# Mutating a nanobody against a cyanobacterial WD40 propeller

The target is a WD40 domain beta-propeller protein from Cyanobacteriota.

Target sequence: MKPRRKRFHQSLTLLLLLSSLTLGLGSCQPGTFITPPTLELGSALNSRSAEEFPRFSYDGRYLVFASDRQGQRGIWLYDRLNNRLLPLPGINQPGTRQDQPDISSDGRYIVYVSEQEGKPDIFLYDRFTFQREQITKNWLGEVRHPTISGNGRLIAFEANRQGQWDLVIYDRGLNTPLSVPNPQQKETGINTNPKNQ

Starting nanobody, numbered sequentially along the chain: QVQLVESGGGSVQAGGSLRLSCAASGSIYSVLRMGWYRQAPGKQRELVAAIFDDGSTDYADFVKGRFTISRDNAKNTVYLQMNSLKPEDTAVYYCKASVTNDATGEYVYDYWGQGTQVTVSS

This is the structural model for those sequences.
């Protein structure tokens, strides 16, 4: 319920004394929130552009998010311990969109959608090596909304091949992706091995 | 350009300690990672320890617990405290830094020091 406008102060007398008391009207406002402190351009969490899809690391130190701040949708990482953005070399490919990030529990791995290969694909970024990996390069159809397990091994995403959205779980494993049937099966007796990677 | 200057190497008896230092200078926007690699005669260069700009560390299994890496971001300097040294630690130790030259972070450049000799005698 919004409070009625009240005149806690007499309008007249109160230029004299009420310069201090007319400030009391502020104290009667429901929801007296102040605007957060100003944005720190280039290093601040917020900008004049949209910021969307925030995801925390397990301990809350790292916050990954999408932003339009450089004239294209890109992935950004905020370090709450040091109150600054951390560079992600190579993640924001020029002239393309990167969106929908998620981050592993330790902050090492970032999964996201990128259009750098001409369509939205799931990518994995390793903060220790600065390398990107296209997870869905052999995948036909639409993909979106990736998530990554805490240890960074499992990636789940939505996939639509034939008009229905289903969940896919990709296991990074040691050697081969699990997005294809039995990727390690090679049979010499058949003279060909299915590519199940 | 960026230059790395190592110091602190030398000769020490087994069980002794040494502290290596590496300072980065030049046109640096940010030093994303600094670390130490070593190369013994006839062997490939191998990671010893690395430290990232957020303080995360990566140690090789063979030096875990004996060596400690630390970083002074204000000076762009990395330190390697080496304790309980063994003759097997004898090698040339190289500093490596991965740096960016601008705020975009689009390019990362790797630089190497000239190396400093560590010799551990029995």
């Amino acid at each position: 319920m919004k409070p009625r406008r009240k005149r806690f102060h007499q309008s007249l007398t109160l230029l004299l004394l009420l310069s201090s008391l007319t400030l009391g009207l502020g104290s009667c406002q429901p929801g007296t929130f102040i605007t957060p402190p100003t944005l720190e351009l280039g290093s601040a969490l917020n900008s004049r552009s949209a910021e969307e899809f925030p995801r925390f690391s397990y301990d809350g130190r790292y916050l990954v998010f999408a932003s339009d701040r450089q004239g294209q949708r890109g992935i950004w990482l905020y370090d709450r311990l040091n109150n600054r953005l951390l560079p992600l070399p190579g993640i924001n490919q020029p002239g393309t969109r990167q969106d929908q990030p998620d981050i592993s529990s330790d902050g090492r791995y970032i999964v996201y959608v990128s259009e750098q290969e001409g369509k939205p694909d799931i990518f994995l970024y390793d903060r220790f090596t600065f390398q990107r990996e296209q997870i869905t390069k052999n995948w036909l159809g639409e993909v979106r909304h990736p998530t990554i397990s805490g240890n960074g091994r499992l990636i789940a995403f939505e996939a639509n091949r034939q008009g229905q959205w289903d969940l896919v779980i990709y296991d990074r494993g040691l050697n081969t992706p699990l997005s294809v049937p039995n990727p390690q099966q090679k049979e010499t007796g058949i003279n060909t091995n299915p590519k199940n990677q | 350009q960026v230059q790395l200057v190592e110091s602190g190497g030398g000769s020490v008896q087994a069980g002794g300690s040494l502290r290596l230092s590496c300072a980065a200078s030049g046109s640096i926007y940010s030093v994303l990672r600094m670390g130490w690699y070593r190369q013994a005669p006839g062997k490939q260069r191998e990671l010893v320890a690395a430290i990232f700009d957020d303080g995360s560390t990566d140690y090789a299994d063979f030096v875990k617990g004996r060596f400690t890496i630390s970083r002074d971001n204000a000076k762009n300097t990395v330190y390697l405290q080496m304790n309980s040294l063994k003759p097997e630690d004898t090698a040339v130790y190289y500093c490596k830094a991965s740096v960016t030259n601008d705020a975009t972070g689009e390019y990362v450049y790797d630089y190497w020091g000239q190396g400093t000799q560590v010799t551990v005698s029995s």

All structures and binding effects described here come from computation, not from experiment.

## 1. L32->H

L32->H, in the nanobody's CDR1, scored below the starting design. The leucine had rested against the target's P87, P89 and F130, whereas the histidine variant could not be placed reliably on the target. Two prolines and a phenylalanine make a greasy surface, which probably suits leucine better than a polar ring.

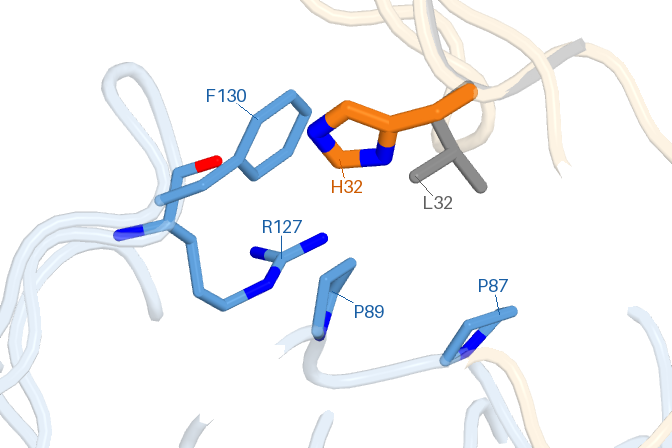
L32->H laid onto the earlier design's pose, with the old side chain in gray, the new one in orange and target residues P87, P89, R127 and F130 in blue. Only one of the repeated predictions is pictured each time, with dashes for its possible hydrogen bonds; the description keeps to bonds found in a majority of the models.

## 2. D53->I

With D53->I in CDR2, computed binding went up sharply, making this variant the best design so far. The aspartate had made a backbone hydrogen bond to the target's R84, while isoleucine only grazed R84 and L86. The nanobody settled a little differently, and its R33 gained contact with the target's F130. Such light contacts at position 53 hardly explain the gain, which may owe more to the repositioning.

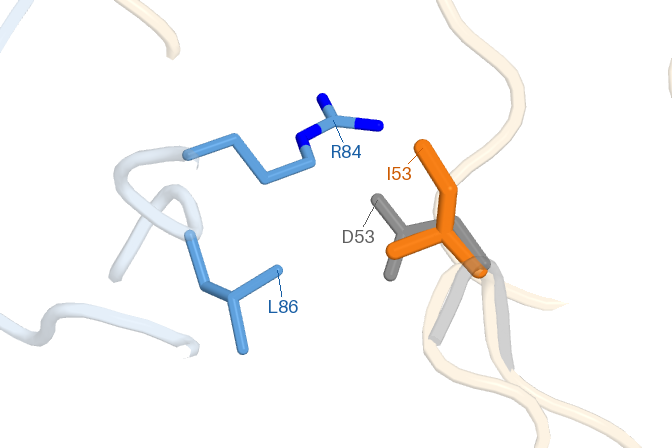
D53->I near target residues R84 and L86, with the old binder laid onto the new pose.

## 3. R33->K

The CDR1 mutation R33->K underperformed the D53->I design in silico. Lysine kept arginine's contact with the target's F130 and hydrogen-bonded to the backbone of F128. However, the nanobody moved, and its D54 stopped packing against the target's Y62. Keeping the positive charge was not enough, perhaps because arginine's longer reach and flat tip hold the interface in a better position.

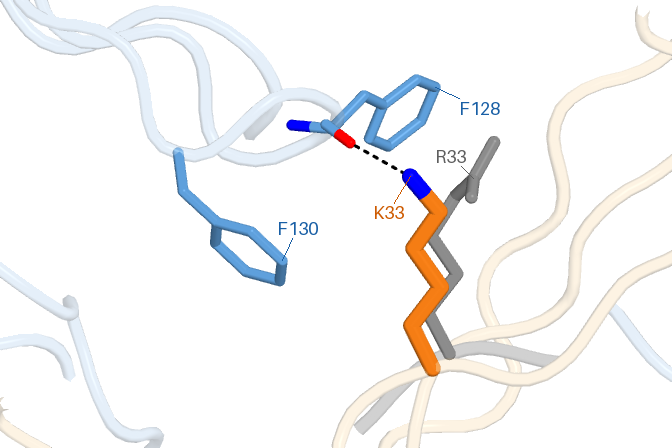
R33->K beside target residues F128 and F130.

## 4. R33->N

At the same position, R33->N was predicted to be severely damaging. Arginine had lain against the target's F130, but with asparagine no dependable binding arrangement emerged. Together with the milder loss for lysine, this suggests that the site favors a long, positively charged side chain that can stretch along the aromatic ring.

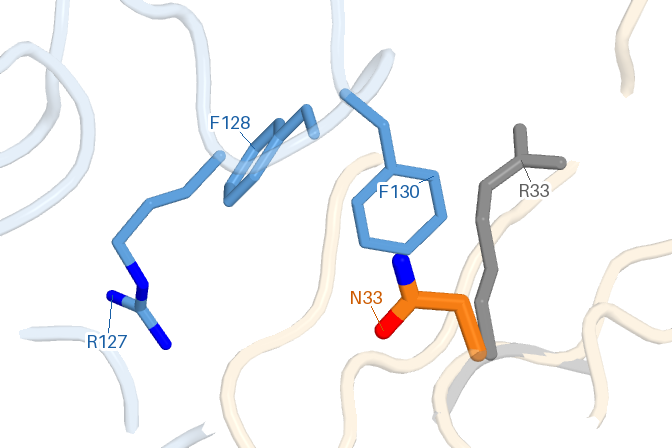
R33->N laid onto the earlier design's pose, with target residues R127, F128 and F130.

## 5. D58->H

Computed binding went down with D58->H in CDR2. Both aspartate and histidine touched the target's F128, and a shift in position even brought the nanobody's E106 against the target's P94. These contacts offer no clear reason for the decline, although losing a negative charge near an arginine-rich surface could have contributed.

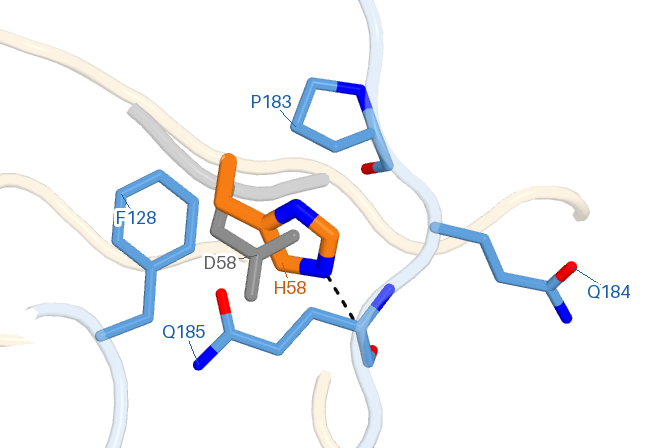
D58->H with target residues F128, P183, Q184 and Q185, the old binder laid onto the new pose.

## 6. S98->G

S98->G, in CDR3, scored far below the best design so far. The serine had sat against the target's F130, and without it the model found no convincing placement for the nanobody. Glycine removes that small contact and loosens the backbone, either of which could unsettle the base of CDR3.

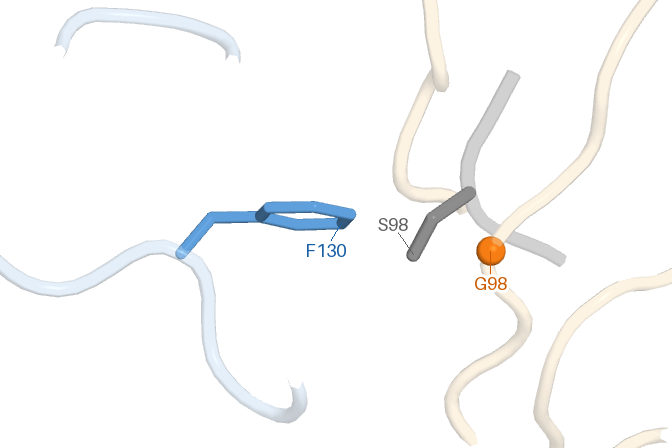
S98->G next to target residue F130.

## 7. V108->A

Farther along CDR3, V108->A underperformed badly in silico. Valine had nestled against the target's P89 and F130, but alanine made no lasting contact and the nanobody bound in another orientation. Valine's two methyl groups probably supply the bulk needed to cover this hydrophobic patch.

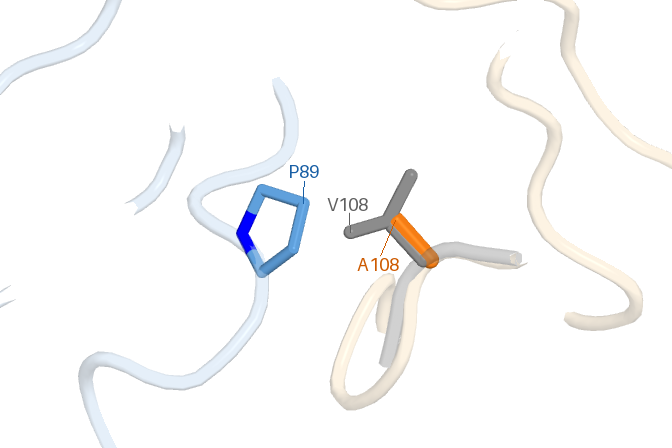
V108->A and target residue P89, with the old binder laid onto the new pose.

## 8. D58->G

D58->G in CDR2 sent computed binding steeply down. Aspartate's contact with the target's F128 disappeared, and the nanobody adopted a different pose. Histidine had preserved that contact and cost less, so having a side chain against F128 seems to matter, with aspartate the best of the three residues compared.

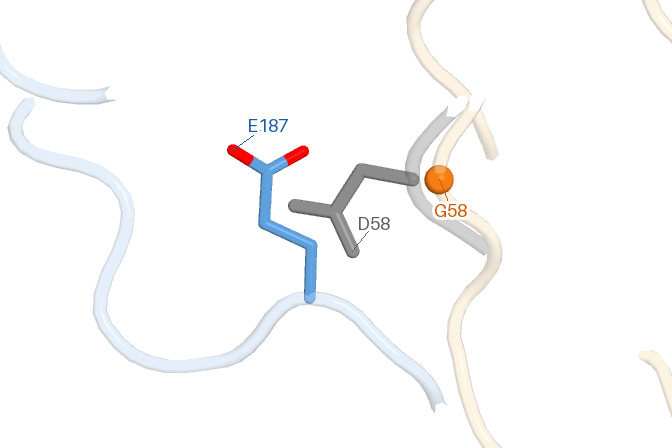
D58->G and target residue E187, with the old binder laid onto the new pose.

## 9. D54->P

The CDR2 mutation D54->P was predicted to be highly damaging. On the target, D54 had formed a salt bridge with R127, a hydrogen bond with Y62 and a backbone hydrogen bond with R61, while also leaning on Y62 and L86. Proline maintained none of these, and the nanobody docked differently. It lacks both a carboxylate and a backbone NH, and it constrains the loop, so several causes may have combined.

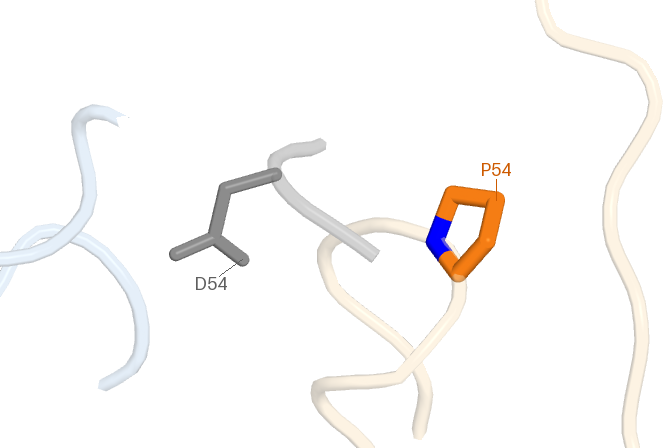
D54->P with the old binder laid onto the new pose, where no target residue is close enough to be drawn.

## 10. S56->G

S56->G, also in CDR2, scored below the best design so far. Serine had hydrogen-bonded to the target's Y62, whereas glycine merely brushed the target's N182 after some movement of the nanobody. The hydroxyl was probably a useful second partner for the tyrosine, alongside the nanobody's D54.

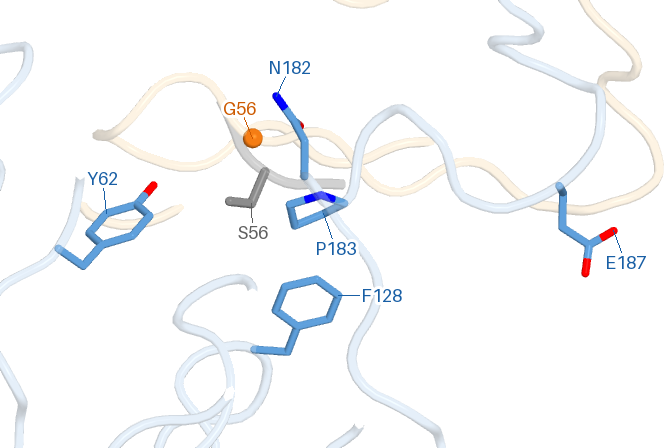
S56->G among target residues Y62, F128, N182, P183 and E187.

## 11. S98->T

With S98->T in CDR3, computed binding went down. Threonine still met the target's F130, as serine had, but the nanobody took up a different arrangement. Since glycine had also fared poorly, the position may have a narrow size preference, with a use for serine's side chain but little room for an extra methyl group.

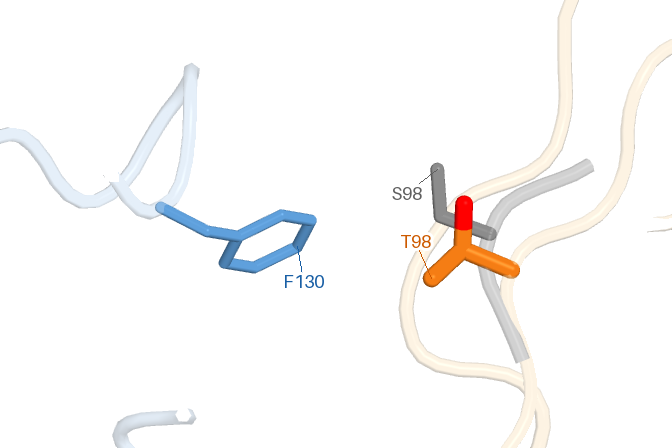
S98->T beside target residue F130.

## 12. E106->A

E106->A in CDR3 underperformed in silico. E106 had been linked to the target's G90 by a hydrogen bond between the two backbones. In a rearranged complex, alanine made the same kind of bond with the target's I169 instead. Alanine could in principle have kept the original bond, so the contacts do not reveal why glutamate was preferred.

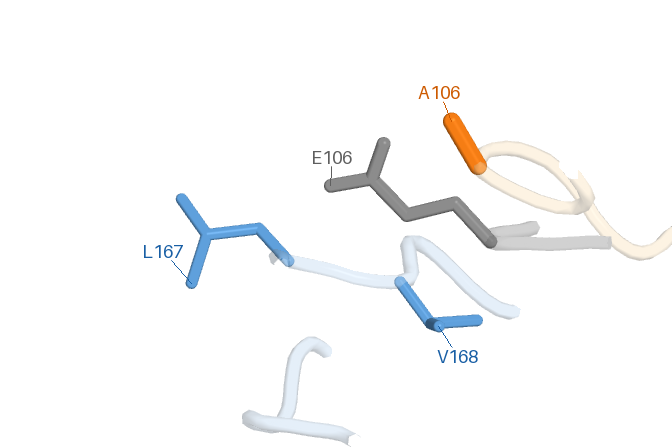
E106->A near target residues L167 and V168, with the old binder laid onto the new pose.

## 13. F52->L

F52->L in CDR2 was predicted to be advantageous, and it joined D53->I in the best design so far. Phenylalanine had contacted the target's F128, while leucine reached both F128 and R127. As the nanobody adjusted, its S56 also came against F128, and its D58 formed a salt bridge with the target's R108. The smaller hydrophobic side chain may have let CDR2 sit more snugly.

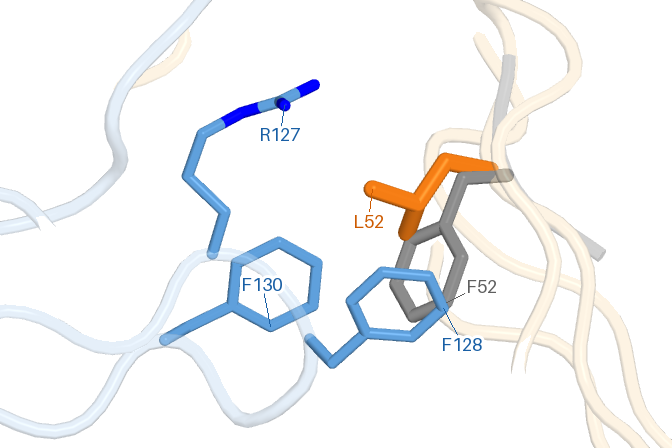
F52->L with target residues R127, F128 and F130.

## 14. G105->V

The CDR3 mutation G105->V scored far below the F52->L/D53->I design. Glycine had only skimmed the target's P87, L88 and P89, whereas valine pressed against both prolines and the nanobody moved somewhat. The added hydrophobic contact did not pay off. Possibly the loop needs a backbone shape that glycine allows, or valine crowds its approach to the target.

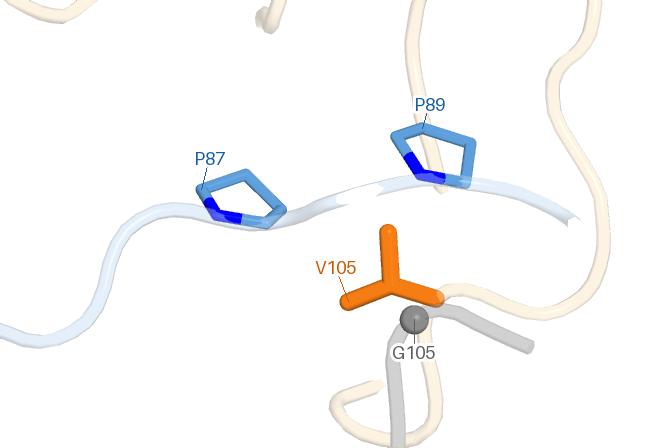
G105->V beside target residues P87 and P89.

## 15. S30->E

S30->E in CDR1 outperformed the F52->L/D53->I design in silico and was kept. Serine had made no consistent contact, but glutamate formed a salt bridge with the target's R84, accompanied by a shift in the nanobody's position. Its extra length and negative charge probably put a previously idle position to use.

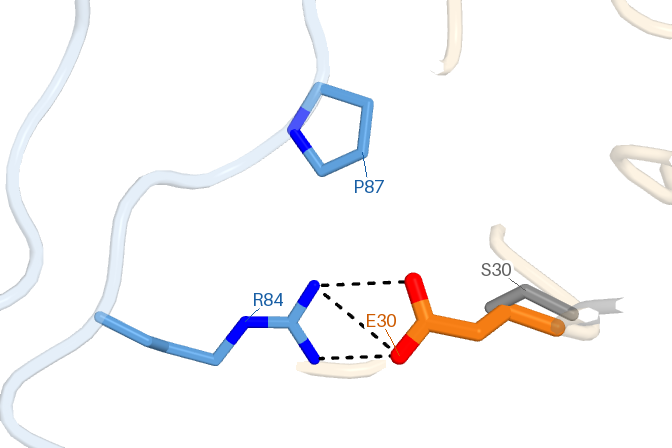
S30->E with target residues R84 and P87.

## The final design

The best design overall carried S30->E/F52->L/D53->I. It scored far above the starting nanobody, and its interface was predicted with confidence.

Final sequence: QVQLVESGGGSVQAGGSLRLSCAASGSIYEVLRMGWYRQAPGKQRELVAAILIDGSTDYADFVKGRFTISRDNAKNTVYLQMNSLKPEDTAVYYCKASVTNDATGEYVYDYWGQGTQVTVSS

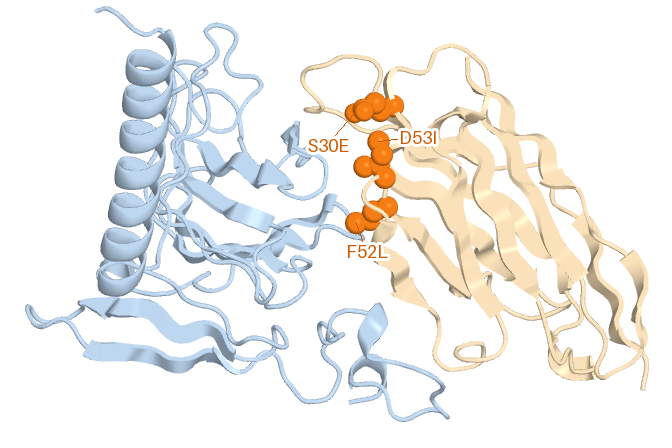
The final complex, with the target in pale blue, the nanobody in pale orange and the side chains that differ from the start as orange spheres.

## What this target wants from a binder

The predictions favor close coverage of a hydrophobic patch formed by the target's P87, P89, F128 and F130. On the nanobody, L32 and V108 supplied medium-sized aliphatic side chains for the proline and F130 side, helped by a small serine at 98. R33 lay along F130 and hydrogen-bonded to the target's F128 backbone. The nanobody's A50, L52, S56 and D58 surrounded F128, with leucine preferred over phenylalanine at 52. Isoleucine at 53 brought the only large predicted gain, despite little direct contact.

Around this patch, the models favor acidic side chains that can reach the target's arginines: E30 for R84, D54 for R127 and D58 for R108. The nanobody's D54 and S56 also hydrogen-bonded to the target's Y62, although D54 lay near a like charge, the target's D79. In CDR3, the predictions support keeping G105 and E106, whose backbone paired with the target's G90.

The computed results argue against histidine at 32 or 58, shorter side chains at 33 or 108, proline at 54, and glycine at 56, 58 or 98. Added bulk at 98 or 105 was also disfavored, even when the larger residue touched the hydrophobic patch.